# Nanobody edits across a helix and strand surface

The nanobody covered a surface where a helix lies beside a β-strand, with hydrophobic side chains between them and acidic residues nearby. This surface belongs to a regulator of ribonuclease activity B domain-containing protein from Paracoccaceae. All structures and binding effects described here were computed, and none was measured experimentally.

Target sequence: MDLKQQKAETEQVFREIQSMESLPEKACINFQFVTDEPKADWDGFTEAAEAAGYTVEWYEADDEDDEDCLEITTGPVVLTFENLWAEEEKLTLMAAIYGFIADGWGFFEEE

Starting nanobody: EVKLVESGGGLVQPGGSLRLSCAASGFLSFIGQMAWYRQTPGKQRDLVADIDIFGNTNYGDSVKGRFTISRDNTKNTVYLQMNSLKPEDTAVYYCTANNFYYRSGPDRGASWGQGTQVTVSS

Predicted starting complex, target first:
Amino acid sequence: MDLKQQKAETEQVFREIQSMESLPEKACINFQFVTDEPKADWDGFTEAAEAAGYTVEWYEADDEDDEDCLEITTGPVVLTFENLWAEEEKLTLMAAIYGFIADGWGFFEEE
Amino acid sequence: EVKLVESGGGLVQPGGSLRLSCAASGFLSFIGQMAWYRQTPGKQRDLVADIDIFGNTNYGDSVKGRFTISRDNTKNTVYLQMNSLKPEDTAVYYCTANNFYYRSGPDRGASWGQGTQVTVSS
């Protein structure tokens, strides 16, 4: 999937969520990256993302219908589509270096 | 984490109907994909139906035409209308929900309810 198509999909989803509920002014954004490459560099991606200021967690799937992934979380950002996409684009390009592809995202307020 | 509470299970005769409900609450700002699974003792859980944030639905082959999934986004509640029930529909039914958007599909990374028993017997 190219970045233009990925941006359009992210925007469509964000606008749908925005239309259904009041969004917080700020949130942390969690991104999820998956791989089907045996040679994907999990440690390398983790190190690069942590060096860039992100929190990284490895998620191990609970069953056959789920996938292992890297979860990468931002600090609090002003929650707009433009900021969401800026983070997603940056991390998508980084992930590709290490053999990962963007799969999903969510957001939450810090308590 | 999303907290899920199912209701509506029970005992029903073959050919009867039940409507299951599941209310989602949690610490996150939206509920993405929601689904119903079922499990009989000694077997893996099976997808019954799922529904995304846009209202697009999918059904397991054994329930197509008999079951209908729907959601009320203002209440973060998912429903399963089960018609023409058969003995083979007897199972514990679990509600699931996630708080993410996934490109790969609806079966990733979900919270699970405690389950509600549905028993179909003559």
């Amino acid at each position: 999937m190219d970045l233009k198509q990925q941006k359009a999909e992210t925007e469509q989803v964000f606008r749908e969520i925005q239309s259904m509920e009041s969004l917080p002014e700020k949130a942390c954004i969690n991104f999820q990256f998956v791989t089907d490459e045996p040679k994907a560099d999990w440690d390398g991606f983790t190190e690069a993302a942590e060096a860039a200021g992100y929190t990284v967690e490895w998620y191990e799937a609970d069953d056959e219908d789920d996938e292992d992934c890297l979860e990468i979380t931002t600090g609090p950002v002003v929650l707009t589509f433009e900021n969401l996409w800026a983070e997603e684009e940056k991390l998508t390009l980084m992930a590709a270096i290490y053999g990962f592809i963007a799969d999903g995202w969510g957001f939450f307020e810090e308590e | 984490e999303v907290k899920l509470v199912e209701s509506g299970g029970g005992l029903v005769q073959p050919g009867g109907s039940l409507r299951l409900s599941c209310a989602a609450s949690g610490f996150l700002s939206f509920i993405g994909q929601m689904a119903w699974y079922r499990q009989t003792p000694g077997k893996q859980r099976d997808l019954v139906a799922d529904i995304d944030i846009f209202g697009n639905t999918n059904y397991g082959d054994s329930v197509k035409g008999r079951f209908t999934i729907s959601r009320d986004n203002t209440k973060n509640t998912v429903y399963l209308q089960m018609n023409s029930l058969k003995p083979e529909d007897t199972a514990v039914y679990y509600c699931t929900a996630n708080n993410f958007y996934y490109r790969s599909g609806p079966d990733r990374g979900a919270s699970w309810g405690q389950g509600t028993q549905v028993t179909v017997s003559s």

Residues are numbered sequentially along each chain, without an antibody numbering scheme. Each round edited the template, meaning the best nanobody up to that point.

## CDR2 and CDR1 beside the target helix

Round 1 changed F to L at position 54 in CDR2, where the phenylalanine had rested against Q12, V13 and E16 of the target helix. The variant was predicted to bind better and became the template. Leucine kept the same partners, while binder F30 reached target W105, binder I53 reached target V13, and framework residue N73 hydrogen-bonded to target E16. The smaller side chain may have let its neighbours settle closer.

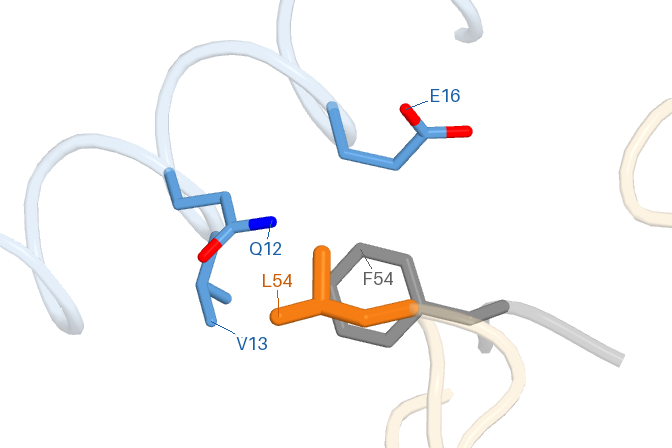
F to L at position 54, with the old side chain in gray, the new one in orange and target Q12, V13 and E16 in blue. Dashes in these pictures mark polar contacts in a single prediction; the text counts only contacts that most of the models share.

Round 2 changed F to Y at position 30 in CDR1, whose ring had lain against target I17, W105, G106 and F107. The edit was predicted to destabilize the complex and was dropped. Tyrosine sat instead against target M20 and E21, hydrogen-bonding to the latter, and binder S29 lost its hold on target F107. The hydroxyl was probably a poor match for the largely nonpolar site.

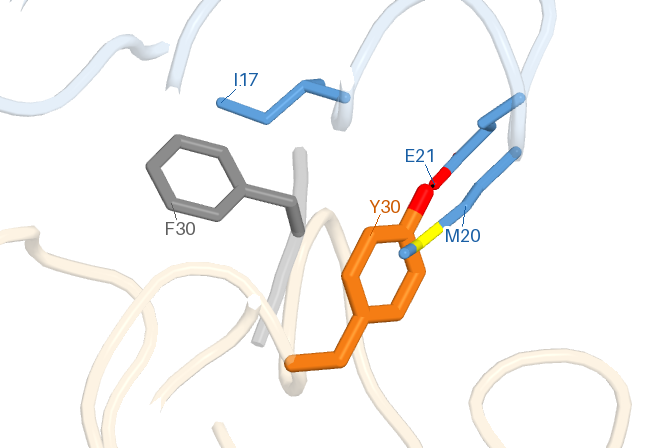
F to Y at position 30 near target I17, M20 and E21, with the old binder laid onto the new pose.

Round 3 combined S to K at position 29 with F to W at position 30. The serine had touched target F107 and hydrogen-bonded to its backbone, next to the phenylalanine's site between helix and strand. This variant was a poorer predicted binder and was set aside. Lysine made a backbone hydrogen bond to target E21, and tryptophan met target I17, M20 and F107 but not W105 or G106. A looser grip on the strand may explain the result, though neither edit was tested alone.

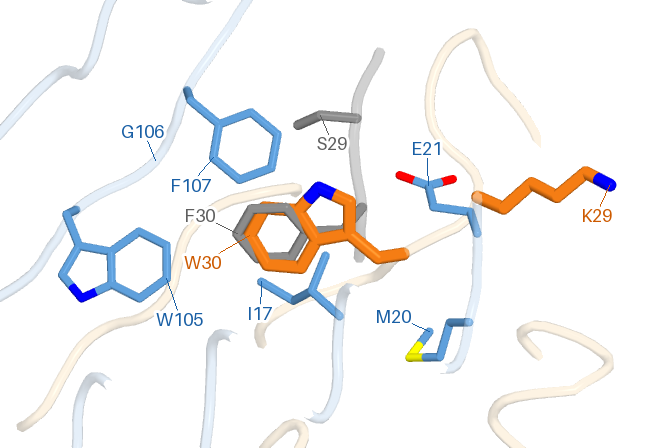
S to K at position 29 and F to W at position 30, with target I17, M20, E21, W105, G106 and F107.

## CDR3 along the target strand

Round 4 changed Y to T at position 102, where the tyrosine had only grazed target D103 and G104. Predicted binding was about the same, and the template stayed. Threonine hydrogen-bonded to target D103, while CDR1 gained some contacts and lost others. The large ring seemed dispensable here.

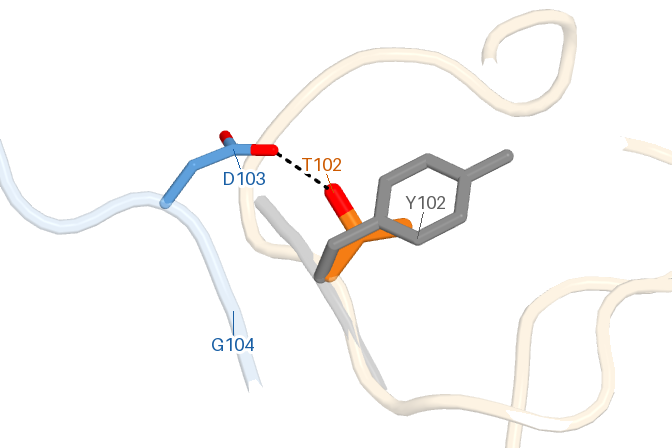
Y to T at position 102, with target D103 and G104.

Round 5 paired Y to M at position 101 with R to W at position 103. The tyrosine had contacted target V13 and W105 and paired backbones with W105. The arginine had lain against target M1, Q6 and D103, paired backbones with D103, and formed salt bridges to E9 and E88. The variant was predicted to bind far more weakly and was discarded. It could not be placed reliably on the target, so its contacts were unknown. Losing the salt bridges was a plausible cause, but the two edits could not be separated.

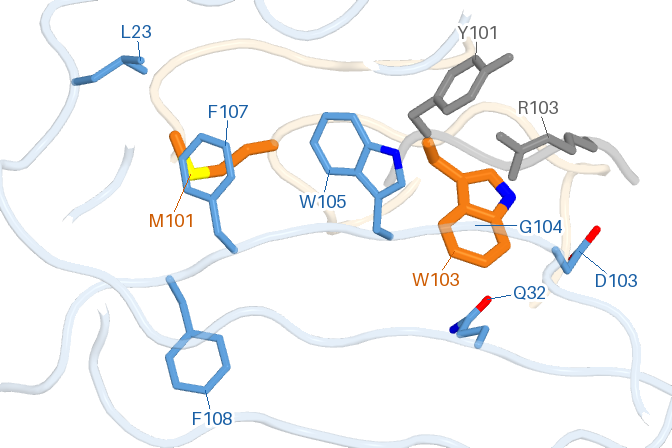
Y to M at position 101 and R to W at position 103, laid onto the earlier pose near target Q32, D103, G104, W105 and F107.

Round 6 changed R to S at position 108. The arginine had hydrogen-bonded to target Q32 and formed salt bridges with E67 and D103. The edit was expected neither to help nor to hurt, and was not kept. Serine made a backbone hydrogen bond to target D66, and binder I53 picked up target E16. The lost salt bridges may have been worth little, as is common when water competes for the charges.

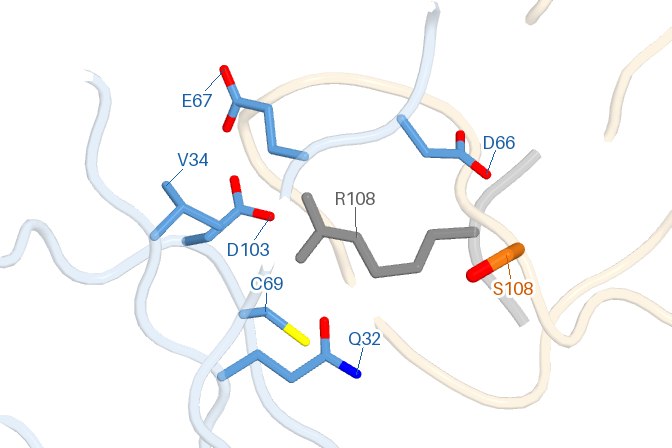
R to S at position 108, with target Q32, V34, D66, E67, C69 and D103.

Round 7 changed N to G at position 99, where the asparagine had brushed target G106. Predicted stability hardly moved, leaving the template in place. Glycine made no lasting contact with the target, and contacts elsewhere were both gained and lost. The asparagine apparently contributed little.

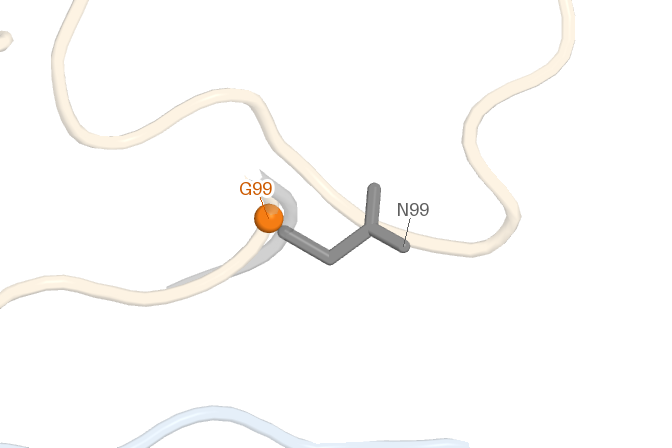
N to G at position 99, with no target residue close enough to be drawn.

Round 8 changed S to N at position 104, which had hydrogen-bonded to target D103 through both backbone and side chain. The variant was predicted to bind about as well and was not adopted. Asparagine only skimmed target D103, while binder R108 gained a salt bridge to target D66. Either the serine's bonds were of modest value or changes elsewhere offset their loss.

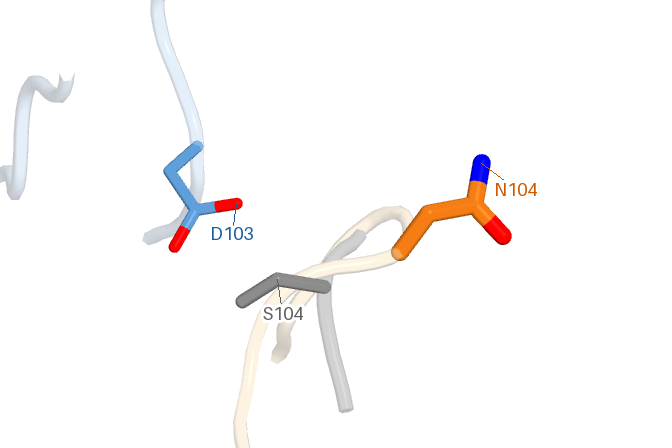
S to N at position 104, with target D103.

## The hydrophobic patch around target V13 and I17

Round 9 changed G to F at position 32 in CDR1, where the glycine had no persistent partner on the target. The edit was expected to hurt and was dropped. The new ring reached target V13, I17 and W105, but binder F30 left W105 and met target E21 and L23, and binder S29 let go of target F107. The added ring probably competed for a patch that F30 already served.

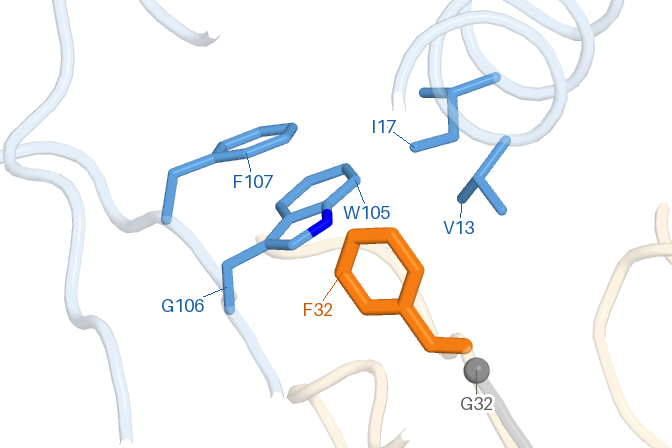
G to F at position 32, with target V13, I17, W105, G106 and F107.

Round 10 changed I to G at position 53 in CDR2, where the isoleucine had nestled against target V13, I17 and M20. This was predicted to destabilize the complex greatly, and isoleucine stayed. No dependable binding arrangement emerged. Removing the side chain likely took away an important hydrophobic contact and may also have loosened the loop.

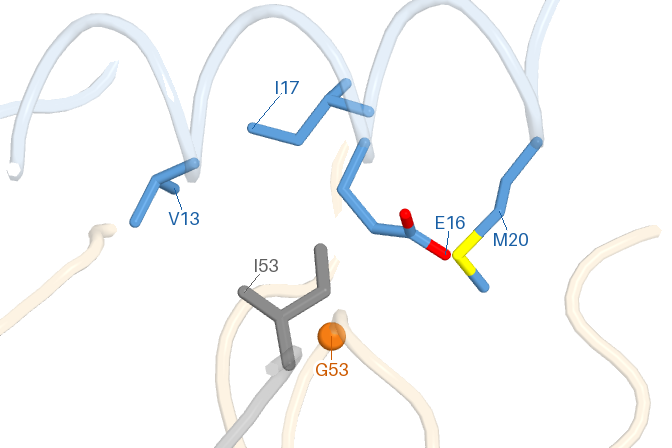
I to G at position 53, with target V13, E16, I17 and M20.

Round 11 changed I to Y at position 53, replacing the same contact with target V13, I17 and M20. The variant was a far poorer predicted binder and was discarded. Its position on the target was too uncertain to assign contacts. Together with the glycine result, this suggested a site that needs a nonpolar side chain of fitting size and shape.

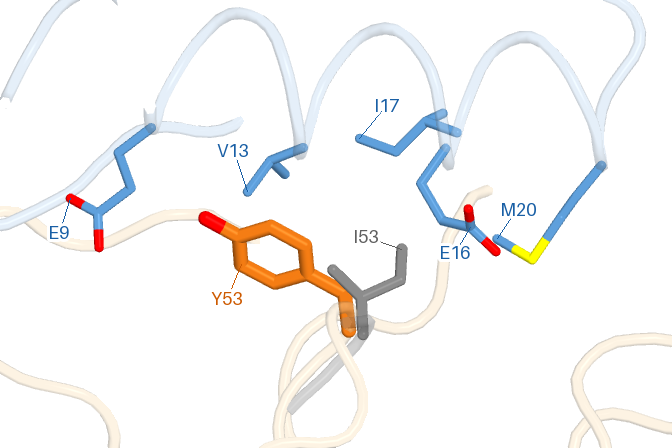
I to Y at position 53, laid onto the earlier pose beside target E9, V13, E16, I17 and M20.

Round 12 changed Y to D at position 101 in CDR3, whose ring had leaned on target V13 and W105. The variant was predicted to bind worse and was not kept. Aspartate preserved the V13 contact and the backbone hydrogen bond to W105, but no longer packed against that tryptophan. Backbone pairing apparently could not make up for a lost ring and a charge placed beside nonpolar groups.

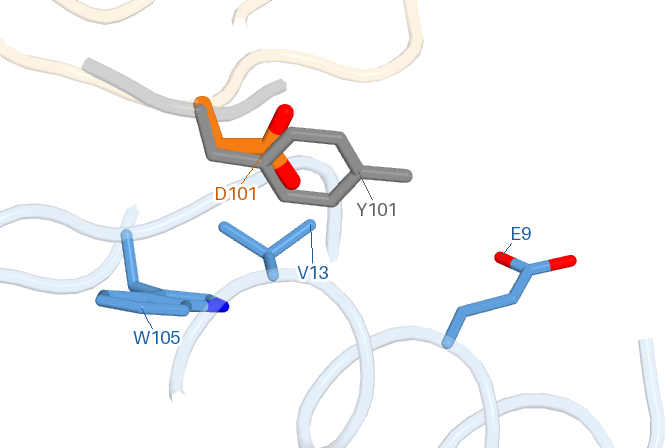
Y to D at position 101, with target E9, V13 and W105.

## CDR1 and CDR3 at the strand and its acidic border

Round 13 changed N to S at position 99, which had been in faint contact with target G106. Predicted binding was essentially unchanged, and so the template stood. Serine made the same marginal contact. As with glycine, the result suggested that this position contributed little to the interface.

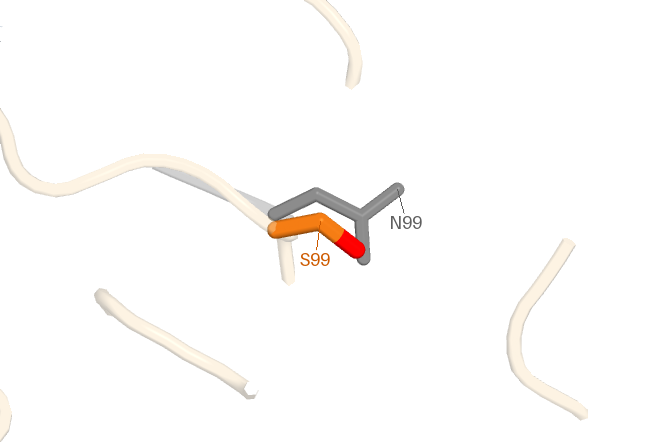
N to S at position 99, with no target residue near enough to be drawn.

Round 14 combined L to K at position 28 with D to N at position 107. The leucine had no regular target contact, and the aspartate had sat near the like charge of target D66. The variant was predicted to bind more tightly and became the template. Neither new residue held on to the target, but binder R108 gained a salt bridge to target D66. Binder F100 and I53 reached target G104 and E16, respectively, while binder S29 lost its packing against target F107. Relief of charge repulsion was a reasonable explanation, although neither edit was isolated.

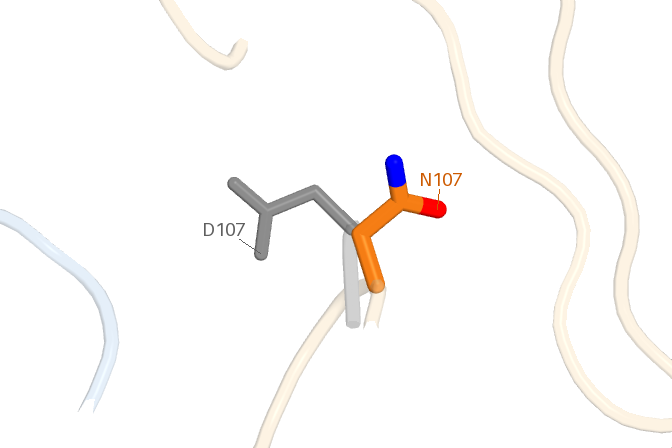
D to N at position 107, with no target residue close enough to be drawn.

Round 15 paired Y to R at position 102 with P to R at position 106. In this template the tyrosine had touched and hydrogen-bonded to target Q32, and the proline had just reached target D66. The pair was predicted to leave stability about the same and was not carried forward. Binder R102 formed salt bridges with target D66 and D103, and binder R106 with target E67. Binder R108, however, lost its bonds to target Q32 and D103, so the arginines may mostly have traded partners.

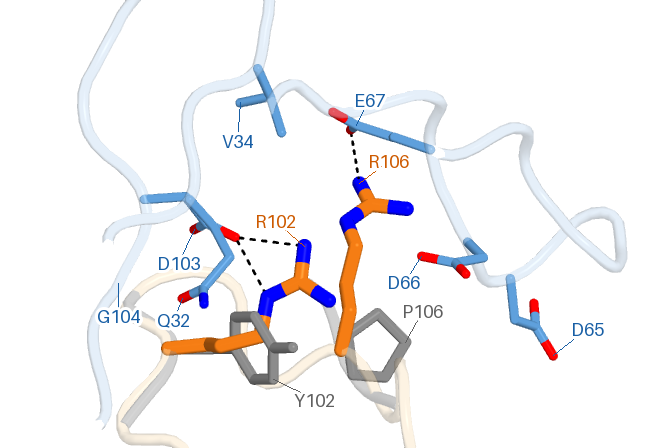
Y to R at position 102 and P to R at position 106, with target Q32, D65, D66, E67 and D103.

Round 16 combined F to I at position 30 with Y to F at position 101. The phenylalanine had contacted target I17 and W105 through F107, and the tyrosine had contacted target V13 and W105. The variant was predicted to bind far worse and was dropped. The nanobody shifted: its I30 lay against target E21 and F107, while its F101 kept the backbone bond to target W105 and took over the former partners of F30. CDR2 lost contacts with target Q12, E16 and M20. A ring moving into the vacated site may have drawn the binder off the helix, but neither edit could be blamed alone.

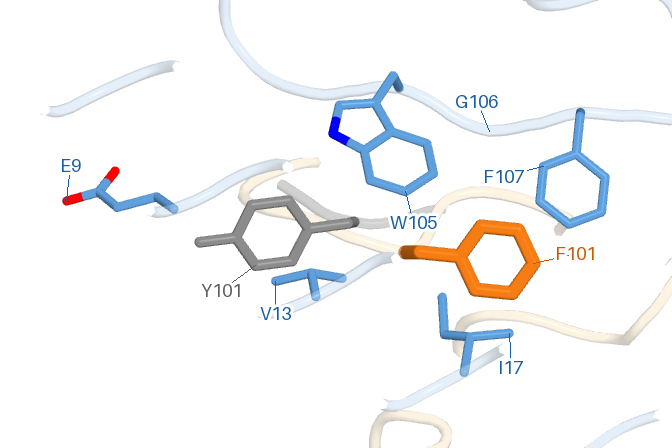
Y to F at position 101, with target E9, V13, I17, W105, G106 and F107.

Round 17 changed P to S at position 106, where the proline had lightly touched target D66. The edit was predicted to stabilize the complex and entered the template. Serine only grazed target D103. Binder Y102 gained contact with that aspartate and binder R103 hydrogen-bonded to the backbone of target Q6, while contacts of binder I53 with target E16 and binder F100 with target G104 lapsed. Serine's own contacts did not explain the gain. A small, flexible residue may have let CDR3 settle more comfortably.

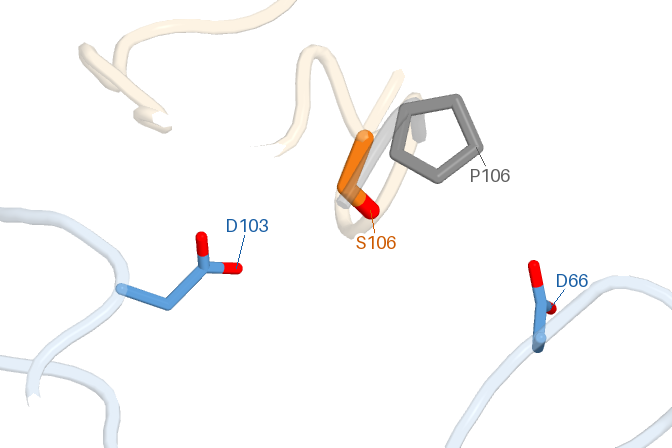
P to S at position 106, with target D66 and D103.

## The interface as a whole

The round 17 design ranked highest and was a far better predicted binder than the start. It carried L to K at position 28, F to L at position 54, P to S at position 106 and D to N at position 107, and its interface was modelled with confidence.

Final nanobody: EVKLVESGGGLVQPGGSLRLSCAASGFKSFIGQMAWYRQTPGKQRDLVADIDILGNTNYGDSVKGRFTISRDNTKNTVYLQMNSLKPEDTAVYYCTANNFYYRSGSNRGASWGQGTQVTVSS

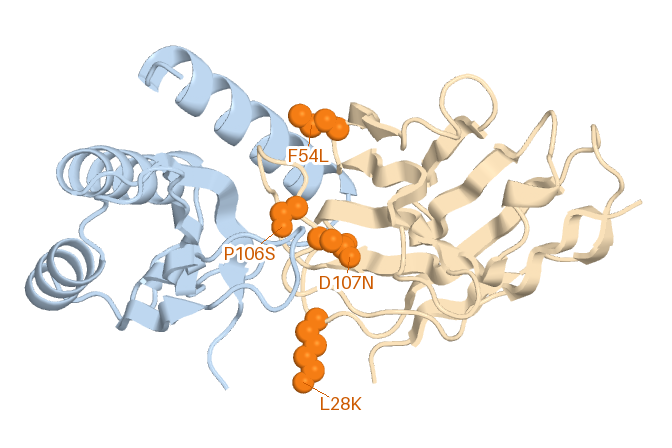
The final complex, with the target in pale blue, the binder in pale orange and side chains that differ from the start as orange spheres.

The predictions favored a binder that fits hydrophobic side chains closely to the target's helix and strand. That meant phenylalanine at binder position 30 against target I17 and W105 through F107, isoleucine at 53 against target I17 and M20, and leucine over phenylalanine at 54. In CDR3 they favored keeping tyrosine at 101 and arginine at 103, both paired with the strand's backbone. The arginine also reached target E9 and E88, though its contribution was never isolated.

Near the target's acidic border, the favored design had serine at binder position 106 and a neutral residue at 107, the latter tested only alongside lysine at 28. Binder positions 99, 102, 104 and 108 tolerated the replacements tried, and extra arginines brought no net predicted gain. The predictions argued against tyrosine at 30, a bulky ring at 32, glycine or tyrosine at 53, and aspartate at 101. New contacts were of little predicted use when they displaced the hydrophobic ones already in place.